# Editing a nanobody against a phage distal tail protein

The target, a phage distal tail protein from *Paeniclostridium sordellii*: MQIHYYLFSMVKPFEVYFKDRNLRFKCVLNGNSDQPSLRQIRGRLQLSFIGYNIENEVIETITNGVSSKTINGEGNTKVPVVLEITPTIDMIDLKITGLSEDPIIVKNLKGNKTIVINGIEGMVTQDGINKFDDTDMWEFPFLVPGDNLITLSKNTCNIKIKYNPRFI

The starting binder, a 120-residue nanobody: EVQLAESGGGLVEPGGSLRLSCAASGRISSIFYMGWGRQAPGKQRELVATIFSNGNINYVDSVKGRFTISRDNAKNTVYLQMNSLKPEDTAVYYCNAFYLTPSDLWRLSWGQGTQVTVSS

The predicted pose of the binder on its target:
């Protein structure tokens, strides 16, 4: 079995590719070092990583004019999602249910400006600017295996729900 | 099942400080994020602060500059340093963790909560 690894940065997300299995993973460092001594030439560096398979990304959409959709989550375990919300008009708020235990409320929506709630990276952004303060949520969004009923308080948005199913 | 043990809550005067801690124990392969949420009487519960394994930190606007989240990865422990406390910070504070089990399953767990009361 031949394995080729591509590392871009130990601080930033990087990709690992298993060529023999045609599998690709996006990984982040889950901790860096517990090495206590700099004098030890045989010192130990322990790293841990969290990864997910990005070659199997699924994108679900909810189009303008639609206020609910049942998404059948692929895989057999809960997974984090990236939620992209593009309103077609300015809106005071949008309430989203079905992506967490509690509703997610997004505030101060601007027409044709996409808000990204990134449950993988832990960021809420619009045009690269931190917009976490424009959300009221209990948890970052996720999907569970099987049916996820997603509801919206308004039907004036195009929404993408991106996830990587996990099979174990 | 993973156990989340919160501590450090209590009664404090306005302007005071408290430090919450939460240790995760049990069958954990890796922790994706840990954080703190709170629920005040008669209010909806809200996420207060999170710290992701990639180092990304989020705060709700009402606590920015007053609260600091940190972690000790060797102990699977998250801390919330709460300074300049106000009566509106009165709530039950809950710890959470989103983590991977040794069986490669994602789990999200919440602790039982610790009471913080800010009262003159």
């Amino acid at each position: 079995m031949q394995i080729h690894y591509y590392l871009f940065s130990m601080v930033k997300p990087f990709e690992v590719y298993f060529k023999d299995r045609n599998l690709r993973f996006k990984c982040v460092l889950n901790g860096n070092s517990d090495q206590p001594s700099l004098r030890q030439i045989r010192g130990r560096l322990q790293l841990s990583f969290i990864g997910y398979n990005i070659e199997n990304e699924v994108i679900e959409t909810i189009t303008n004019g639609v206020s609910s959709k049942t998404i059948n989550g692929e895989g057999n375990t809960k997974v984090p999602v990236v939620l992209e919300i593009t309103p077609t008009i300015d809106m005071i708020d949008l309430k989203i249910t079905g992506l967490s235990e509690d509703p997610i409320i997004v505030k101060n929506l601007k027409g044709n400006k996409t808000i990204v709630i990134n449950g993988i990276e832990g960021m809420v952004t619009q045009d690269g600017i931190n917009k976490f303060d424009d959300t009221d949520m209990w948890e970052f969004p996720f999907l569970v295996p099987g049916d996820n009923l997603i509801t919206l308080s308004k039907n004036t948005c195009n929404i993408k729900i991106k996830y990587n199913p996990r099979f174990i | 099942e993973v156990q989340l043990a919160e501590s450090g809550g209590g009664l404090v005067e306005p302007g005071g400080s408290l430090r919450l801690s939460c240790a995760a124990s049990g069958r954990i392969s890796s922790i994706f994020y840990m954080g703190w949420g709170r629920q005040a009487p008669g209010k909806q519960r809200e996420l207060v602060a999170t710290i992701f394994s990639n180092g990304n930190i989020n705060y709700v606007d009402s606590v920015k500059g007053r609260f600091t989240i940190s972690r000790d990865n060797a102990k699977n422990t998250v801390y919330l340093q709460m300074n300049s406390l106000k009566p509106e910070d009165t709530a039950v504070y809950y710890c959470n963790a989103f983590y991977l089990t040794p069986s490669d399953l994602w789990r999200l767990s919440w602790g039982q909560g610790t009471q913080v009361t800010v009262s003159s």

The site is mostly loops. The binder's CDR2 lies along target Glu121 to Met123, its framework covers target Trp138 to Phe140, and its CDR3 reaches target Thr77 to Pro80, Arg166 and Ile168. Numbering runs sequentially along each chain and follows no antibody scheme.

Every structure and outcome here is computed, with nothing measured in a lab. Each mutant is compared with its parent, the best design up to that point.

## 1. N96Y + F98M

Would ordering N96Y + F98M give me a better binder than I have now? No, a far worse one is predicted. In the parent, binder Phe98 rests against target Lys78 and Pro80, while binder Asn96 grazes target Trp138. The mutant cannot be placed reliably on the target. Losing the flat ring at 98 or crowding position 96 could each be responsible.

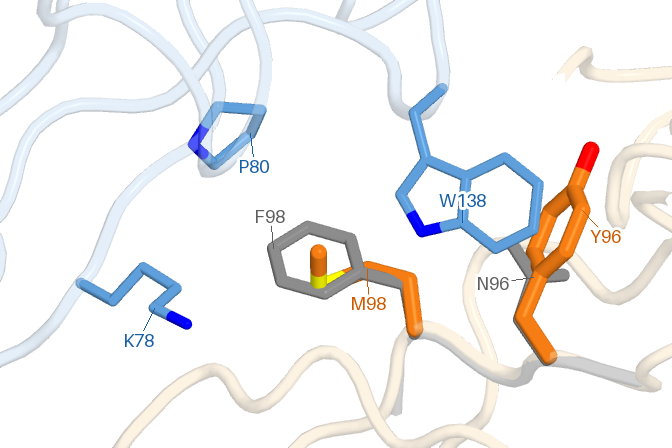
F98M and N96Y are overlaid on the parent's pose, with old side chains gray, new ones orange, and target Lys78, Pro80 and Trp138 blue. Here and below, any dashes link polar atoms that lie close in one sampled model; the text goes by what most predictions agree on, which may be fewer bonds.

## 2. Y33L + D104N

How does Y33L + D104N look for binding? Poor: predicted binding deteriorates sharply, and no dependable complex emerges. Binder Asp104 forms a salt bridge with target Arg166, which neutral asparagine cannot keep. Binder Tyr33 only brushes target Glu139 and Phe140, but either edit could be at fault.

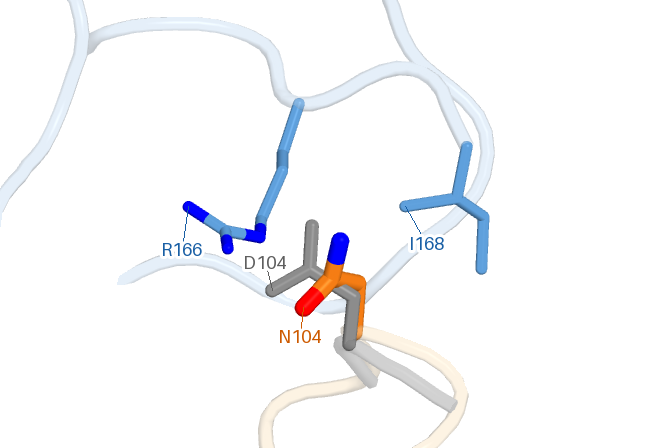
D104N is overlaid on the parent's pose beside target Arg166 and Ile168.

## 3. Y33E + F98W

Quick sanity check on Y33E + F98W: gain, loss, or wash? A large predicted loss, with the binder's placement uncertain. Glutamate at 33 may be repelled by target Glu139, and tryptophan at 98 may be too bulky against target Lys78 and Pro80. The two effects cannot be separated.

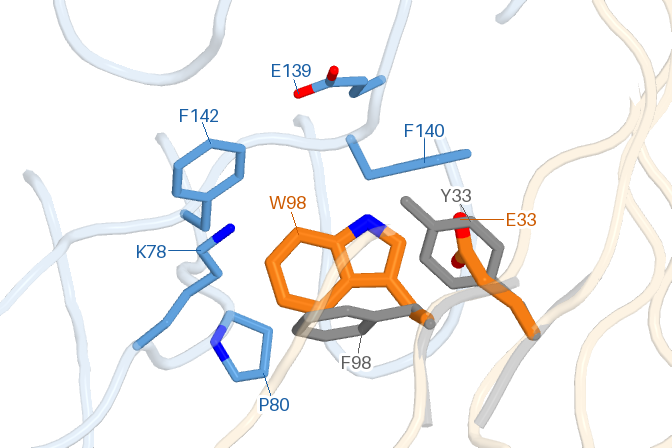
F98W and Y33E appear on the parent's pose with target Lys78, Pro80, Glu139, Phe140 and Phe142.

## 4. N56V + N58V

Is the effect of N56V + N58V on affinity positive, negative, or null? Strongly negative, as modelled. Binder Asn56 and Asn58 hydrogen-bond to the target backbone at Glu121 and Gly122, respectively. Valine side chains cannot make such bonds, which may be why the mutant finds no convincing fit.

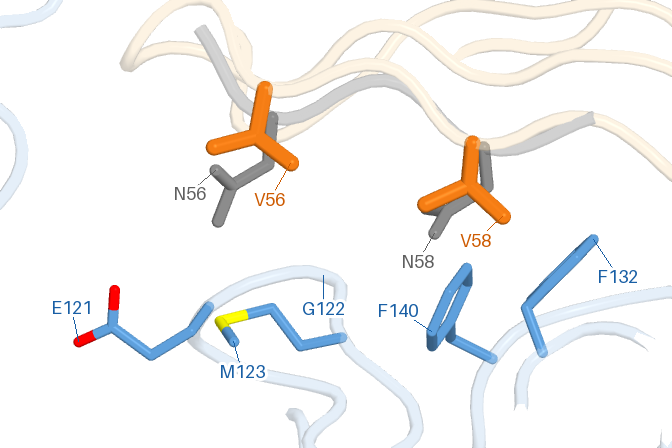
N56V and N58V are set on the parent's pose near target Glu121, Gly122, Met123, Phe132 and Phe140.

## 5. N58D + L105Q

Suppose N58D + L105Q were introduced. What would happen to binding? It is expected to weaken greatly, and the modelled complex is unreliable. Binder Asn58 probably donates its hydrogen bond to the backbone of target Gly122, something a charged aspartate cannot do. The other edit puts a polar side chain where binder Leu105 meets target Ile168, and may also contribute.

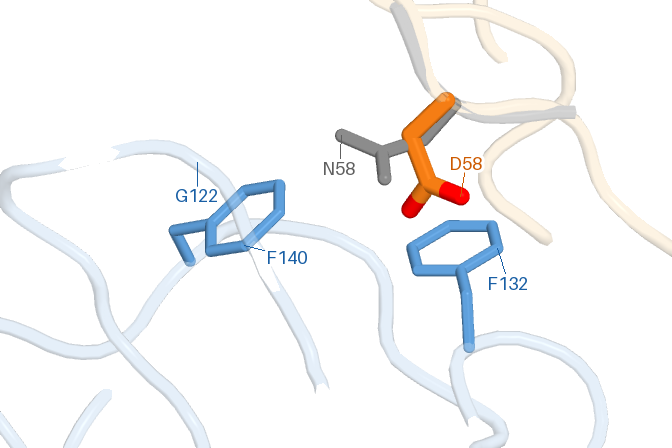
N58D is overlaid on the parent's pose with target Gly122, Phe132 and Phe140.

## 6. L100E + L105D

Does the L100E + L105D mutant gain or lose affinity for the target? It gains a great deal of predicted affinity and becomes the parent. Binder Leu100 hardly reaches target Arg166, whereas the new glutamate forms a salt bridge with it. Binder Asp105 keeps the leucine's contact with target Ile168 and adds a hydrogen bond to target Thr77.

Binder Trp106 also settles against target Arg166, although binder Asp104 loses its backbone bond to that arginine, and binder Ser30 and Phe32 leave target Ile50. Acidic side chains seem to suit this polar, positively charged patch, but neither edit can be credited alone.

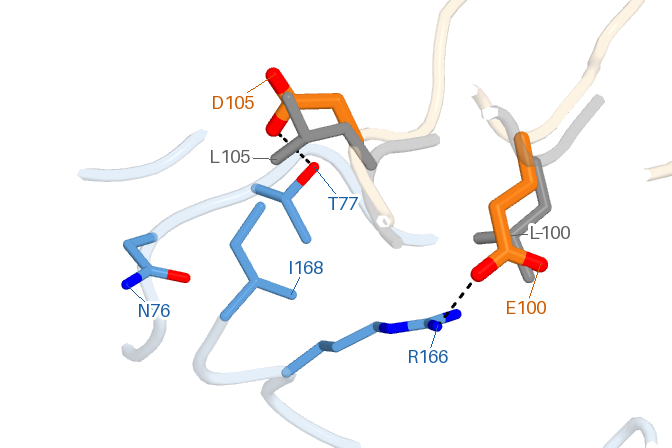
L100E and L105D are shown with target Asn76, Thr77, Arg166 and Ile168.

## 7. Y33V

Would ordering Y33V give me a better binder than the new parent? No, the prediction is a much worse binder with no clear placement. The light contact of binder Tyr33 with target Glu139 and Phe140 does not explain so large an effect. Its ring may brace the neighbouring binder loops in a way that small, branched valine cannot.

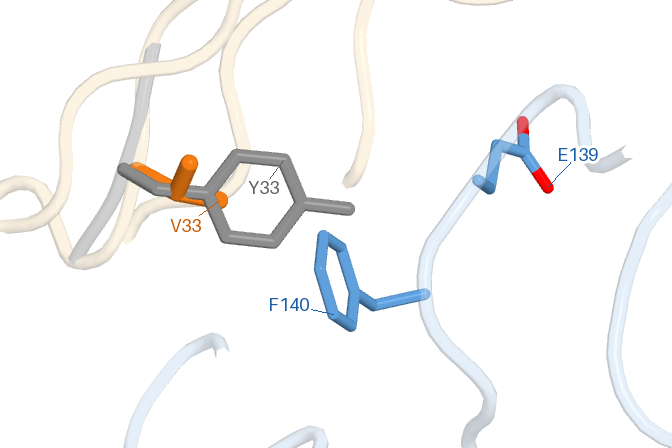
Y33V appears on the parent's pose beside target Glu139 and Phe140.

## 8. T50I + D104H

How does T50I + D104H look for binding? Unremarkable, with predicted binding about unchanged, so the parent stays. Binder Ile50 sits more fully against target Phe140 than threonine does. Binder His104 still touches target Ile168 but gives up the salt bridge to target Arg166, and binder Trp110 loses its packing against target Glu139. Either gains and losses cancel, or the bridge matters little.

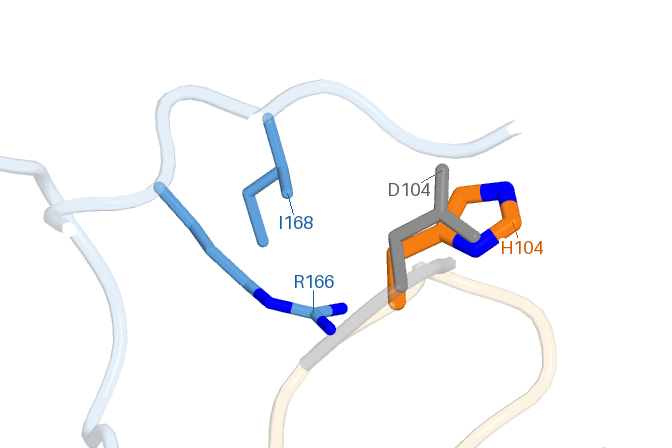
D104H is shown with target Arg166 and Ile168.

## 9. Y33D

Is Y33D a gain, a loss, or a wash? A heavy computed loss, leaving no trustworthy complex. Aspartate removes the ring near target Phe140 and brings negative charge toward target Glu139. Since neutral valine fails too, losing the tyrosine is a likelier common cause than repulsion.

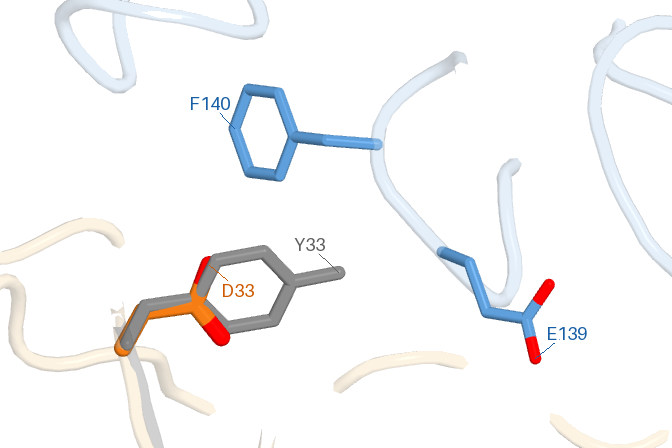
Y33D is set on the parent's pose near target Glu139 and Phe140.

## 10. S103D

Is the effect of S103D on affinity positive, negative, or null? Positive in the prediction, and the edit is carried forward. Serine and aspartate at binder position 103 both just skim target Ile168, and binder Asp105 loses its packing against that residue, so the contacts do not explain the gain. Extra negative charge in the loop facing target Arg166 might help.

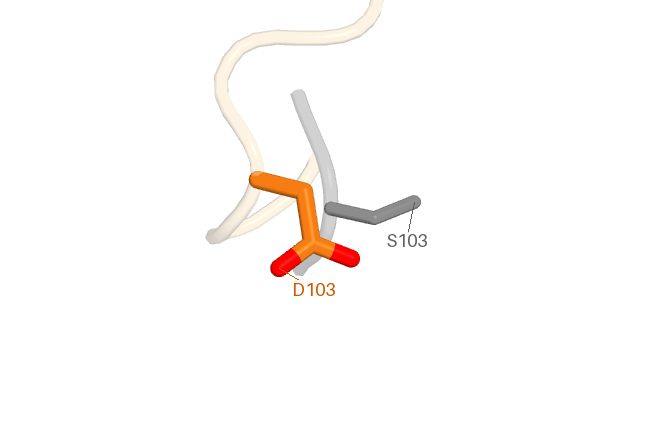
S103D is shown with no target residue close enough to draw.

## 11. Y33D + L108F

Suppose the binder carried Y33D + L108F. What would happen to its binding? It is predicted to weaken severely, with no well-defined docking. In this parent, binder Tyr33 lies against target Phe140, and binder Leu108 against target Glu139 and Phe142. Y33D is already damaging alone, so this says little about phenylalanine at 108.

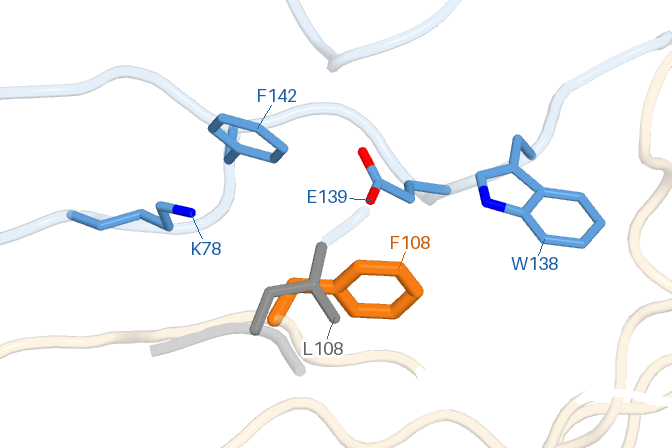
L108F is overlaid on the parent's pose among target Lys78, Trp138, Glu139 and Phe142.

## 12. F32L + D104G

Does F32L + D104G gain or lose affinity? It gains modelled affinity and becomes the parent. Binder Leu32 keeps the phenylalanine's contact with target Pro80 but not with target Ile120. Binder Gly104 loses contact with target Ile168 yet retains the backbone hydrogen bond to target Arg166, which the aspartate makes in the preceding parent without a salt bridge.

Elsewhere, binder Phe52, Phe98 and Asp105 pick up target Ile120, Phe142 and Ile168, respectively, while binder Asn54 loses its bond to the side chain of target Glu121. The smaller residues may let the loops settle, though their separate contributions are unknown.

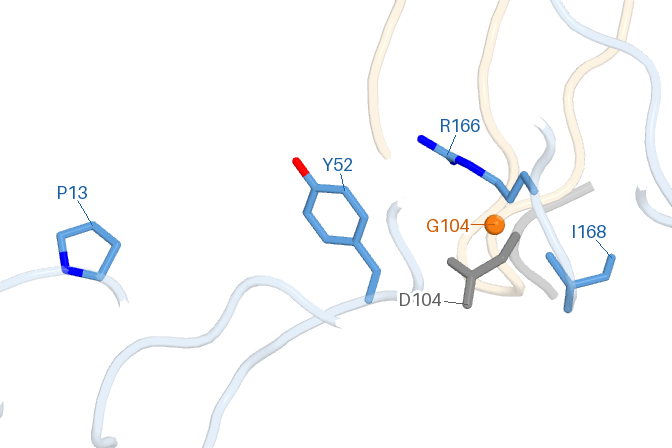
D104G is shown with target Pro13, Tyr52, Arg166 and Ile168.

## 13. L32T + N56T

Would ordering L32T + N56T get me a better binder? No, a far worse one by prediction. Binder Thr32 loses target Pro80 and only grazes target Gly119 and Ile120. Binder Thr56 still bonds to the backbone of target Glu121, but leans on target Gly122 instead of Met123. Binder Phe98 and Leu108 both lose target Phe142, and the former also loses target Lys78. Poorer hydrophobic packing is a plausible cause, and either edit could trigger it.

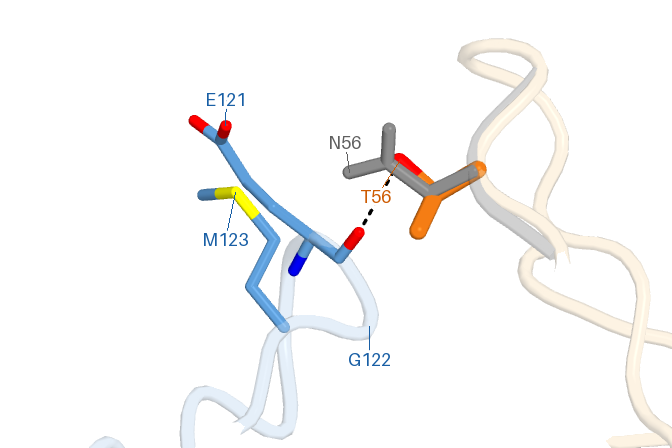
N56T is shown near target Glu121, Gly122 and Met123, with the parent overlaid on the mutant's pose.

## 14. F52D

How does F52D look for binding? Very poor; computed binding falls steeply. The ring of binder Phe52 nestles among target Ile120, Glu121, Gly122 and Phe140, whereas aspartate scarcely reaches target Glu121. The binder shifts, its Asn54 and Asn56 lose their bonds to the target backbone, and its Leu32 leaves target Pro80. New contacts from binder Tyr33 do not compensate. A short, negative side chain probably suits neither the hydrophobic surface nor the nearby glutamate.

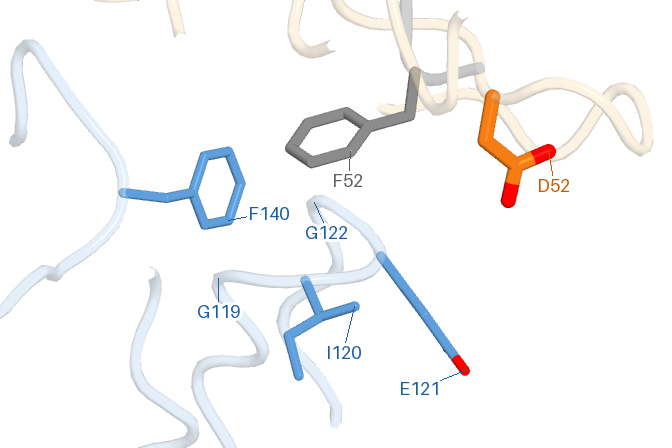
F52D is shown with target Gly119, Ile120, Glu121, Gly122 and Phe140.

## 15. Y33W + F52L

Quick check on Y33W + F52L: gain, loss, or wash? A large loss is predicted. Binder Trp33 keeps target Phe140 and reaches target Gly122, while binder Leu52 trades the phenylalanine's contacts for target Met123. Again the binder shifts, breaking the bonds from its Asn54 and Asn56 to the backbone of target Glu121. Both new residues are hydrophobic, which suggests that shape matters at one or both positions.

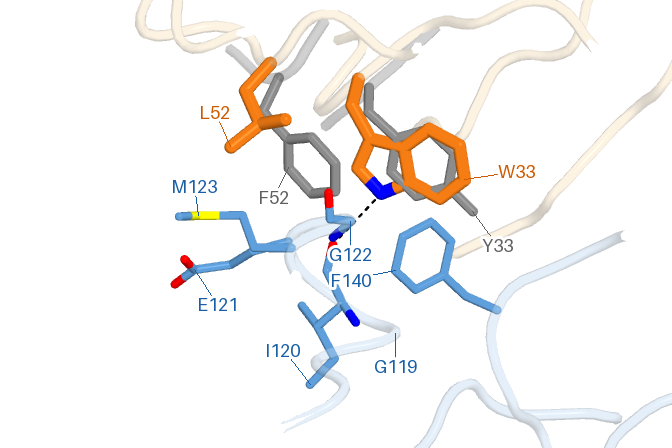
F52L and Y33W are shown near target Gly119 to Met123 and Phe140, with the parent overlaid on the mutant's pose.

## 16. Y33F + W106L

Is the effect of Y33F + W106L on affinity positive, negative, or null? Strongly negative in the prediction, with no credible placement. Binder Trp106 spreads across target Lys78, Val79, Pro80 and Arg166, a surface leucine is unlikely to cover. Y33F removes only a hydroxyl, but it is not tested alone and cannot be assumed harmless.

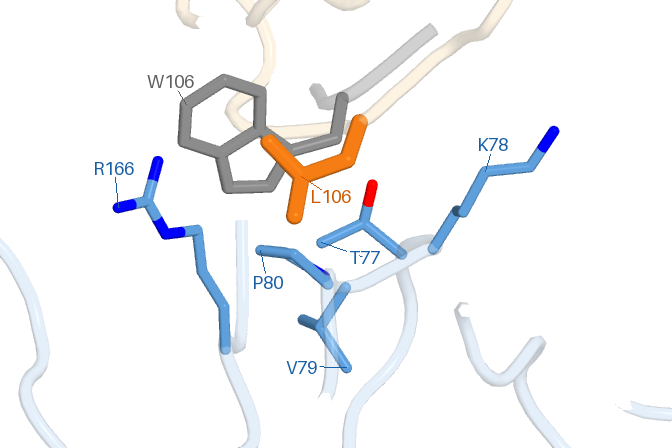
W106L appears on the parent's pose with target Thr77, Lys78, Val79, Pro80 and Arg166.

## What does this target want from a binder?

The best design is mutant 12, which carries F32L + L100E + S103D + D104G + L105D. It has a confidently modelled interface and is predicted to bind far better than the start.

Its sequence: EVQLAESGGGLVEPGGSLRLSCAASGRISSILYMGWGRQAPGKQRELVATIFSNGNINYVDSVKGRFTISRDNAKNTVYLQMNSLKPEDTAVYYCNAFYETPDGDWRLSWGQGTQVTVSS

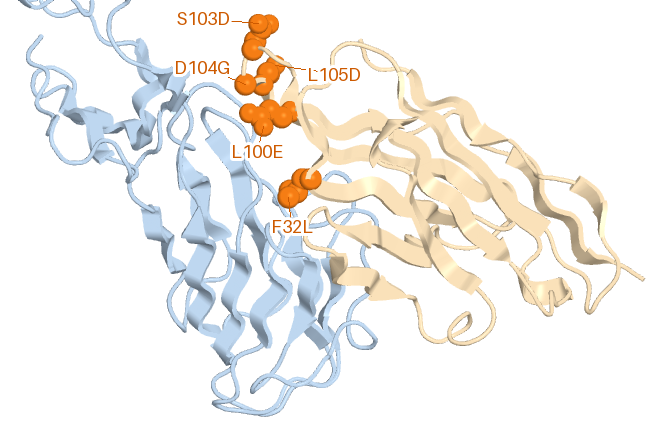
The whole final complex shows the target in pale blue and the binder in pale orange, with side chains that differ from the start as orange spheres.

In CDR3, the predictions favor acidic residues: binder Glu100 pairs with target Arg166, binder Asp105 bonds to target Thr77, and binder Asp103 helps without an obvious partner. Binder position 104 can be glycine, since its backbone makes the bond to the arginine.

They also favor keeping the binder's aromatic residues, with Tyr33 and Phe52 beside target Phe140, and binder Phe98 and Trp106 over target Lys78 and Pro80. Binder Leu32 adds hydrophobic contact with that proline, and binder Asn54, Asn56 and Asn58 hydrogen-bond to the target backbone at Glu121 and Gly122. The binder's Arg45, Leu47, Tyr94 and Trp110 surround target Trp138, although no mutant tests them.

The clearest things to avoid are valine or aspartate at binder position 33 and aspartate at 52. Replacements at 56, 58, 98 and 106, and threonine at 32, also fare badly in the predictions, but only paired edits test them, so their individual costs remain uncertain.